# A nanobody against a DUF2807 domain-containing protein

The surface covered by this nanobody was a row of neighbouring strands and loops on a DUF2807 domain-containing protein from Acidobacteriota. Much of it was glycine and alanine, with a few charged residues alongside. All structures and rankings here came from computational prediction, and none was measured.

Target sequence: MKLTITLLLALLLTGCGHMKDFGDEVVGSGAIKTEKRAVSAFKTIDASGAFDVEVVCGKEPGLELEGDDNILPLVKTEVRGDTLYLKSEKSYSVKNSIRVRLTVQNLEGIASSGATSFRVTAIKNEKMKVDISGASSINLSGETKTLDMDLSGASKVDTESLRAERVSIDMSGAGKANVYASEELNAEVSGAGSVTYSGNPKTVNPKVSGVGSVSRKST

Starting nanobody: DVQLVESGGGLVQAGGSLGLSCAASGTIFRILASGWYRQAPGKQREMVATSLDDGDTFYADSAKGRFTISRDNAKNTVYLQMNSLKPEDTAVYYCNYMILHRSMRVGEYWGQGTQVTVSS

Structure prediction before any mutation:
Amino acid sequence: MKLTITLLLALLLTGCGHMKDFGDEVVGSGAIKTEKRAVSAFKTIDASGAFDVEVVCGKEPGLELEGDDNILPLVKTEVRGDTLYLKSEKSYSVKNSIRVRLTVQNLEGIASSGATSFRVTAIKNEKMKVDISGASSINLSGETKTLDMDLSGASKVDTESLRAERVSIDMSGAGKANVYASEELNAEVSGAGSVTYSGNPKTVNPKVSGVGSVSRKST
Amino acid sequence: DVQLVESGGGLVQAGGSLGLSCAASGTIFRILASGWYRQAPGKQREMVATSLDDGDTFYADSAKGRFTISRDNAKNTVYLQMNSLKPEDTAVYYCNYMILHRSMRVGEYWGQGTQVTVSS
Repeated sequence: MKLTITLLLALLLTGCGHMKDFGDEVVGSGAIKTEKRAVSAFKTIDASGAFDVEVVCGKEPGLELEGDDNILPLVKTEVRGDTLYLKSEKSYSVKNSIRVRLTVQNLEGIASSGATSFRVTAIKNEKMKVDISGASSINLSGETKTLDMDLSGASKVDTESLRAERVSIDMSGAGKANVYASEELNAEVSGAGSVTYSGNPKTVNPKVSGVGSVSRKST
Repeated sequence: DVQLVESGGGLVQAGGSLGLSCAASGTIFRILASGWYRQAPGKQREMVATSLDDGDTFYADSAKGRFTISRDNAKNTVYLQMNSLKPEDTAVYYCNYMILHRSMRVGEYWGQGTQVTVSS
């Protein structure tokens, strides 16, 4: 019964708190499940884990997770005030991303301090705010009046399909942003990367003190 | 929990070449960006070159055409090849890493600096 001895040794190692710090992570089971969760109304998402988030605006609040059955219990979802918090309690390794499918009437903000990708569709609001201090890929589509982005982490941002009147970008991290602005673009690059824009804005205020560019999208 | 080891600095005559390297070790899940900064006496620290994890590179105007950033992902090492060096390239050069940890936290790390001196 060598397997029984191995399981006992593994339990001893996992039962000791300091042993978990030597690169421990939860390995995904490969058994993919979906799980619906009740969620109250929210306007902002704050993600501090590793997720693949899809949001459809203009609908009643809804939340569905998809991923390994042993990983989903580690995913915490909670609304406090107007903010939905997404986080994982432990590091994990998975073949397929943990997917979070959201519906909400209106989304006004995204904050990410983890490794989360966002795809948000059917935005229709007056203001959209994006705050990336982690490592995120962001795709937004719909309509807004103002788009305000603070990119201090590693980011890839595509909001060309988000028809914004005024866009303000502060890129102090590393990355790339592709945006649409019909009236005004304020873009500061103090980090490393590029901002490309379309929409023929009447005013463009670039400020590049790092390494990179603010430029009109060619063709 | 991340350590950076810079090497390759020194004294070189104008027109010469010098290669810098910076190896990262420790608890590293993914390198998001790596690059080089420099600070001359009495001046602000400035970016010289940056490499993103997708392979894109960015250079300061003062470095374009003379400097080349490259990476060895197997060794977690970023390099700066500096050619056609000028006295105004004299500075302390710092490597910089942006690293994703398994906790999904992003950390930024700096080397201790290596002196590059270009004599006329």

Numbering is sequential along each chain and follows no antibody scheme. At the start, binder Leu32 in CDR1 lay against target Ala135 and Ala154, while framework Met47 covered target Gly191, Ala192, Gly210 and Val211. In CDR2, Asp54 and Asp56 both formed salt bridges with target Lys176. In CDR3, Met98, Leu100, Met104 and Val106 rested on small target residues, and Arg102 paired with target Glu25.

## Variant 1

With p.Phe29Tyr + p.Phe58Tyr + p.Arg105Ala, the nanobody ranked higher than the starting design. Binder positions 29 (CDR1) and 105 (CDR3) had no persistent target contact before or after. In CDR2, Tyr58 kept the phenylalanine's packing on target Gly193 and Val211, and added packing and a hydrogen bond with Ser194. That may have helped, although the three effects could not be separated. This became the best design so far.

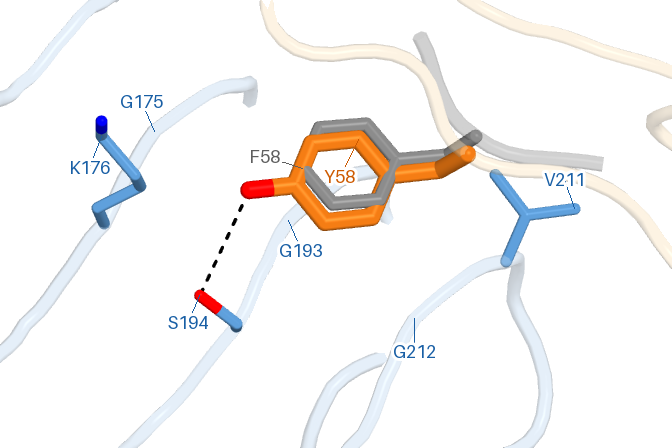
Binder p.Phe58Tyr is shown near target Gly193, Ser194 and Val211, with the old side chain gray, the new one orange and target residues blue. In every panel, a dashed line is a polar contact in that particular model; the text counts only contacts that most of the models share.

## Variant 2

The modelled interface deteriorated sharply with p.Ala33Ser + p.Thr50Tyr + p.Asp54Leu. In CDR2, uncharged Leu54 gave up the salt bridge to target Lys176 and only grazed Ser137 and Lys156. Bulky Tyr50 lay on target Ala174, whereas threonine had lain on Ala192, and CDR1 position 33 remained marginal. The binder shifted, and its Met47 left target Gly191 and Gly210. Lost charge pairing and added bulk were both plausible causes.

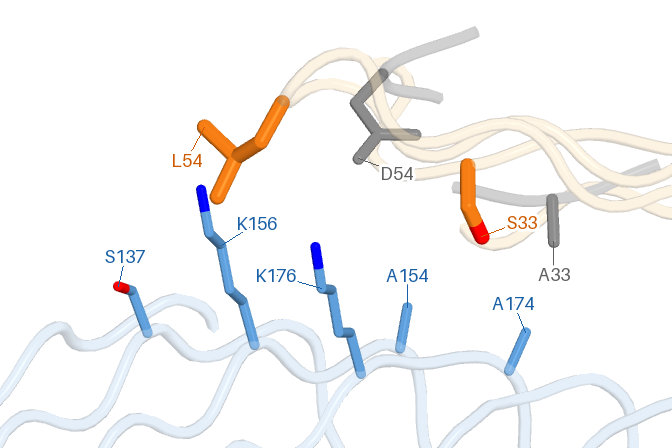
Binder p.Asp54Leu and p.Ala33Ser appear with target Ser137, Ala154, Lys156, Ala174 and Lys176.

## Variant 3

The pair p.Tyr58Ala + p.Arg102Lys gave a much poorer predicted binder. The complex could not be modelled with confidence, so only the old contacts offered clues. Alanine removed the ring that had covered target Gly193, Ser194 and Val211. Lysine kept the positive charge at 102, but may not have matched arginine's reach and geometry toward target Glu25.

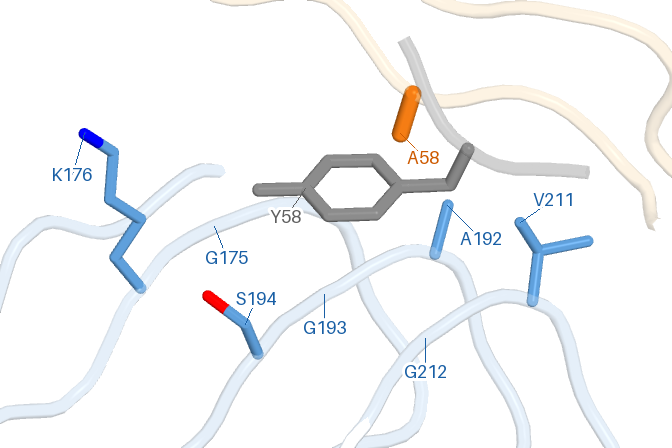
Binder p.Tyr58Ala is drawn beside target Gly193, Ser194 and Val211.

## Variant 4

The CDR3 substitutions p.Met98Leu + p.Ser103Gly ranked far lower than the best design so far. Binder Met98 had spanned target Gly153, Ala154 and Ala174, whereas Leu98 packed only on Ala154, in a shifted pose. Position 103 just brushed target Ser91 either way. Shorter, branched leucine may have fitted this surface less well, though glycine could also have loosened the loop.

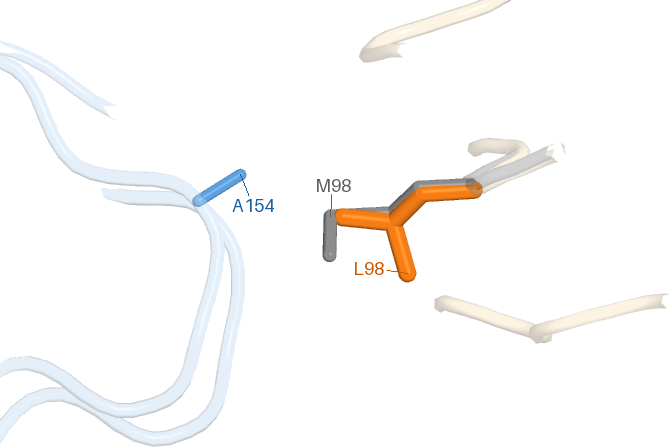
Binder p.Met98Leu is seen at target Ala154, with the old binder overlaid on the new pose.

## Variant 5

Combining p.Met98Leu + p.Ser103Asn also made a far poorer predicted binder. Leu98 retained only faint contact with target Gly153, Ala154 and Ala174, and Asn103, like serine, skimmed target Ser91. Two large losses now shared leucine and its reduced packing, which pointed toward position 98. Both variants had also replaced Ser103, however, so the inference stayed tentative.

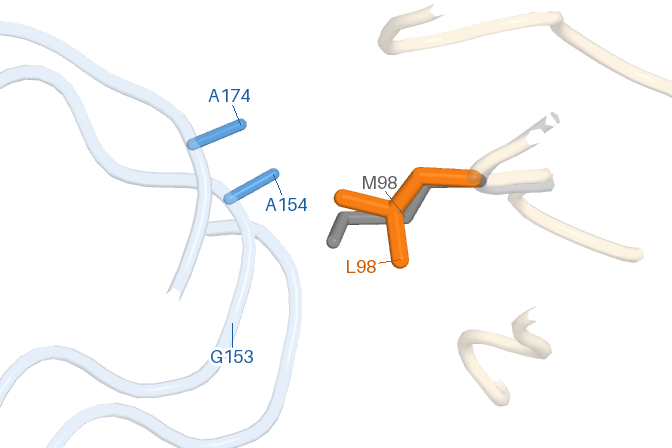
Binder p.Met98Leu faces target Gly153, Ala154 and Ala174.

## Variant 6

After p.Thr27Met + p.Tyr58Asn + p.Met98Phe, the ranking fell steeply, and no reliable binding position emerged. Binder Thr27 in CDR1 had made no lasting contact. Asparagine at 58 offered hydrogen bonding but no ring to cover target Gly193 and Val211, while phenylalanine at 98 put a rigid ring where flexible methionine had followed Gly153, Ala154 and Ala174. Either could have spoiled the fit.

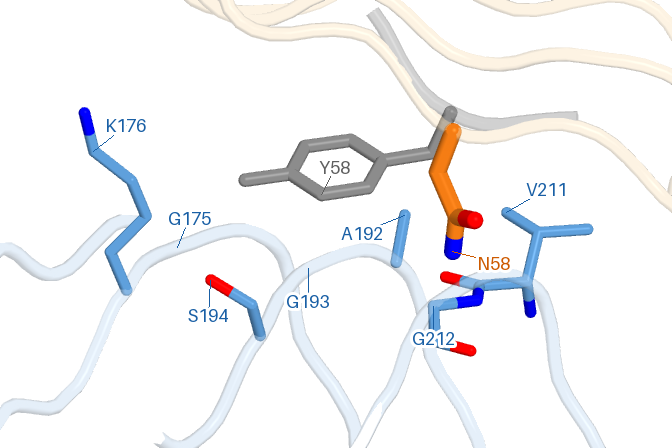
Binder p.Tyr58Asn is shown near target Gly193, Ser194 and Val211, with the variant overlaid on the earlier design's pose.

## Variant 7

The set p.Leu52Ser + p.Asp54Ala + p.Met104Glu ranked much lower, leaving the binder's placement uncertain. In CDR2, Leu52 had packed on target Ala174 and Gly175, and Asp54 had paired with Lys176. The substitutions stripped away that hydrophobic bulk and that charge. Glutamate also brought a charge to where CDR3 Met104 had touched nonpolar target Ala50, so all three were possible liabilities.

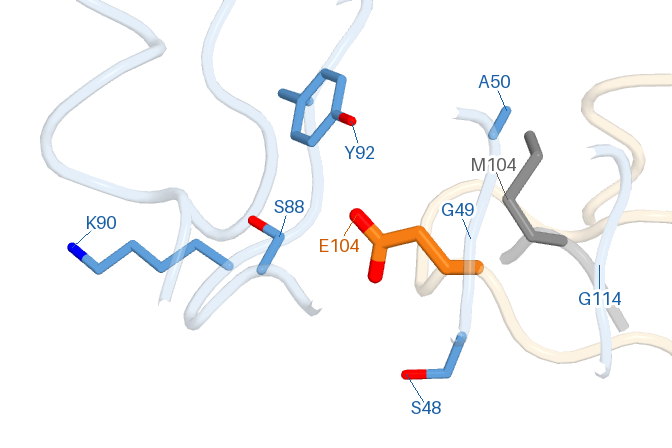
Binder p.Met104Glu appears among target Gly49, Ala50, Lys90 and Tyr92.

## Variant 8

Introducing p.Arg30Asn + p.Asp54Leu + p.Tyr59Pro greatly worsened the modelled interface, and the predicted arrangement was unreliable. Binder Arg30 in CDR1 had held no steady contact, and Tyr59 in CDR2 had only grazed target Val211. The clearest chemical loss was again the acid that paired with target Lys176, although proline might also have distorted the backbone next to binder Tyr58.

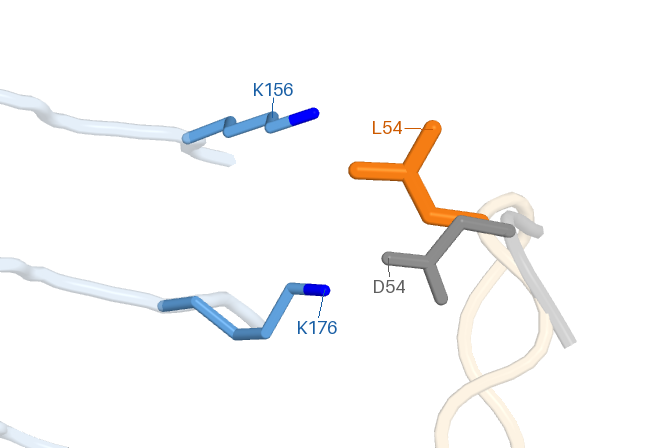
Binder p.Asp54Leu is drawn with target Lys156 and Lys176, with the variant superimposed on the earlier design's pose.

## Variant 9

The nanobody carrying p.Tyr58Gln + p.Arg102Asn was a far poorer predicted binder, with no trustworthy model of the complex. Glutamine lacked tyrosine's flat face for target Gly193, Ser194 and Val211, and neutral asparagine could not form a salt bridge with target Glu25. As in variant 3, the two positions changed together and their costs could not be told apart.

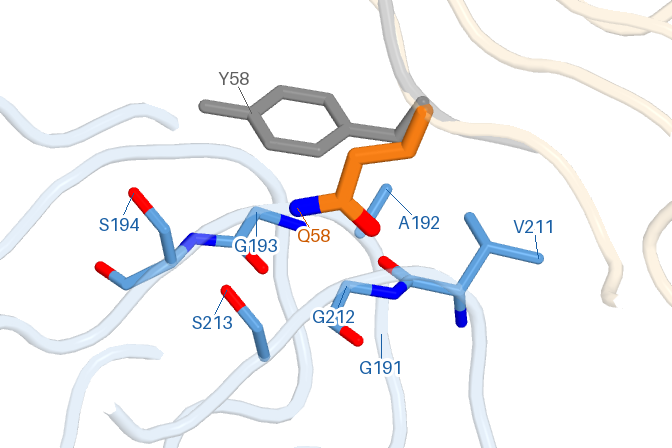
Binder p.Tyr58Gln lies near target Gly193, Ser194 and Val211, with the variant placed on the earlier design's pose.

## Variant 10

With p.Tyr58Phe + p.Met104Ala, the modelled interface improved greatly. Phe58 lost the hydrogen bond to target Ser194, but still packed on Gly193, Ser194 and Val211 and added Gly212. The hydroxyl was therefore dispensable in this setting. Ala104 rested on target Gly49, where methionine had rested on Ala50.

Elsewhere, binder Tyr29 now packed on target Val94 and Lys95, and binder Arg102 gained a backbone-to-backbone hydrogen bond with Val94. A smaller residue at 104 may have let CDR3 and CDR1 settle against this target loop, though neither substitution was tested alone. This became the best design so far, retaining Tyr29 and Ala105.

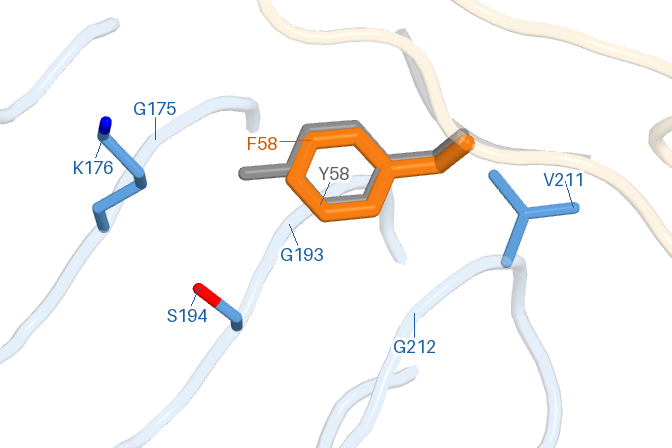
Binder p.Tyr58Phe is shown against target Gly193, Ser194, Val211 and Gly212.

## Variant 11

The combination p.Leu32Lys + p.Asp56Thr + p.Phe58Gly ranked far below the new best design so far, and could not be confidently positioned on the target. Lysine put a charge where binder Leu32 had covered target Ala135 and Ala154. Threonine removed an acidic partner of target Lys176, and glycine deleted the ring at 58. Any of these could have contributed.

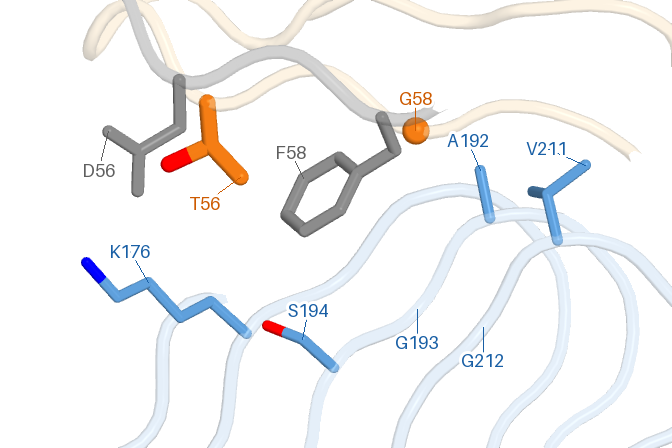
Binder p.Phe58Gly and p.Asp56Thr appear with target Lys176, Gly193, Ser194 and Val211.

## Variant 12

A much poorer predicted binder came from p.Asp54Asn + p.Phe58Met + p.Arg102Lys, again without a dependable pose. Each substitution looked conservative, yet asparagine lacked the charge for target Lys176, and methionine lacked a flat ring. Arg102 had packed on target Glu25 and Ser93 besides making its salt bridge and backbone bond, and lysine may not have preserved that arrangement.

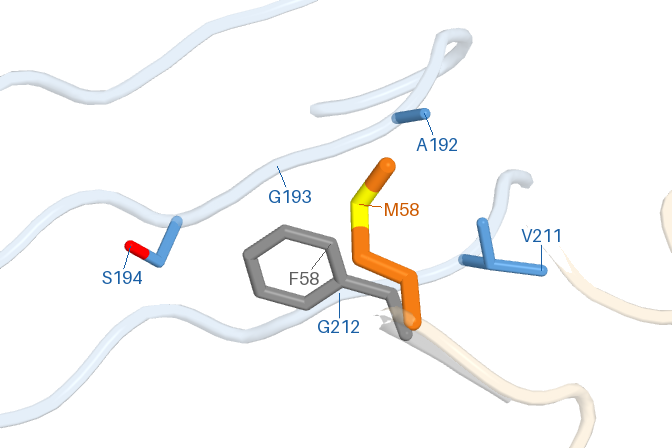
Binder p.Phe58Met is seen near target Gly193, Ser194, Val211 and Gly212, with the variant overlaid on the earlier design's pose.

## Variant 13

Under p.Thr27Leu + p.Leu100Ser + p.Ser103Tyr, the modelled interface deteriorated badly. Position 27 lost its faint contact with target Phe22, and small, polar Ser100 lost leucine's packing on target Ala115. Ser103 had lain against Phe22, but Tyr103 lay on target Ser91. In the shifted pose, binder Met47 gained target Ala192 and lost Gly210, while binder Tyr29 left Val94 and Lys95. Altered side-chain sizes in CDR3 may have unseated the loop.

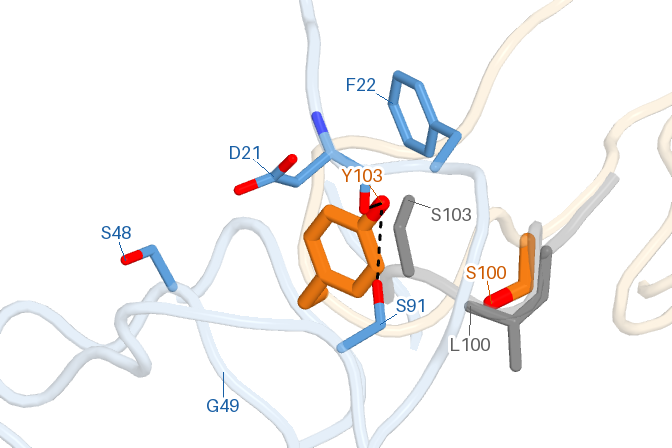
Binder p.Ser103Tyr and p.Leu100Ser are drawn with target Phe22, Gly49 and Ser91, with the old binder overlaid on the new pose.

## Variant 14

The ranking dropped a long way with p.Asp54Trp + p.Met98Asn, and the binder found no convincing position. Bulky, neutral tryptophan could not replace the salt bridge to target Lys176. Short, polar asparagine seemed ill suited to target Gly153 and Ala154, which methionine had covered. Both changes echoed earlier losses at these positions.

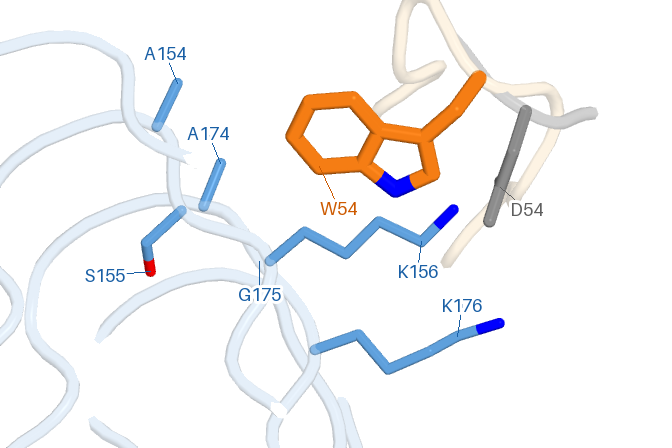
Binder p.Asp54Trp appears beside target Lys156, Gly175 and Lys176.

## Variant 15

Together, p.Leu52Phe + p.Ala104Phe ranked far lower, with no confidently modelled complex. Binder Leu52 had fitted against target Ala174, Gly175 and Lys176, and Ala104 against Gly49. Both positions stayed hydrophobic, so crowding by one or both rings was a reasonable, though unconfirmed, explanation.

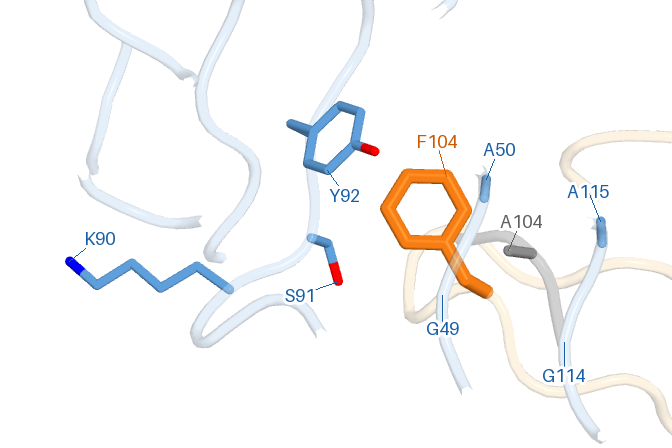
Binder p.Ala104Phe is shown among target Gly49, Ala50 and Tyr92.

## Variant 16

The substitutions p.Asp53Thr + p.Ala104Met produced a much poorer predicted binder. In CDR2, Thr53 lost aspartate's salt bridge to target Lys156 and made no steady contact. Met104 touched more than alanine had, adding target Ala50 and Tyr92 to Gly49, but the pose moved.

Binder Met47, Ser103 and Val106 gained packing on target Ala192, Ser91 and Gly114, respectively. Meanwhile, binder Tyr29 lost target Val94 and Lys95, and binder Leu32 lost target Ala154. This partly mirrored variant 10 and suggested that bulk at 104 kept Tyr29 from its loop, although the missing salt bridge could also explain the decline.

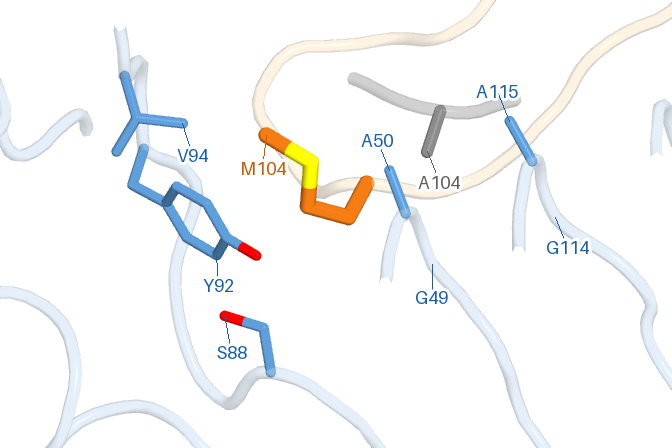
Binder p.Ala104Met is drawn with target Gly49, Ala50, Tyr92 and Val94.

## The resulting design

Variant 10 was the best overall. It ranked far higher than the start and had a confidently predicted interface. With position 58 back to phenylalanine, its net changes were p.Phe29Tyr + p.Met104Ala + p.Arg105Ala.

Final nanobody: DVQLVESGGGLVQAGGSLGLSCAASGTIYRILASGWYRQAPGKQREMVATSLDDGDTFYADSAKGRFTISRDNAKNTVYLQMNSLKPEDTAVYYCNYMILHRSAAVGEYWGQGTQVTVSS

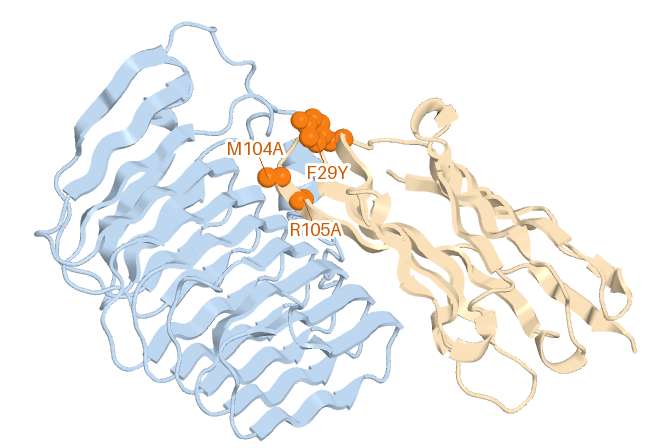
The whole final complex shows the target in pale blue and the binder in pale orange, with side chains that differ from the start as orange spheres.

## What the predictions favored

Every variant carried several substitutions, so these preferences are inferences. Over the target's glycine- and alanine-rich surface, the predictions favored hydrophobic side chains of fitting shape. These were an aromatic ring at binder position 58, with phenylalanine in the best design, methionine at 98, and leucines at 32, 52 and 100, supported by framework Met47.

The target's charges were best met by binder Asp53 at Lys156, Asp54 and Asp56 at Lys176, and Arg102 at Glu25. Small residues were favored at binder 103 and 104, with serine against target Phe22 and alanine against Gly49. That arrangement accompanied the packing of binder Tyr29 on target Val94 and Lys95.

The predictions argued against neutralizing the CDR2 acids, removing the ring at 58, replacing Met98 or Arg102 even conservatively, making the hydrophobic contacts polar, or adding bulk at 103 and 104. An extra contact at one position was no sign of a better design when it came with lost contacts elsewhere.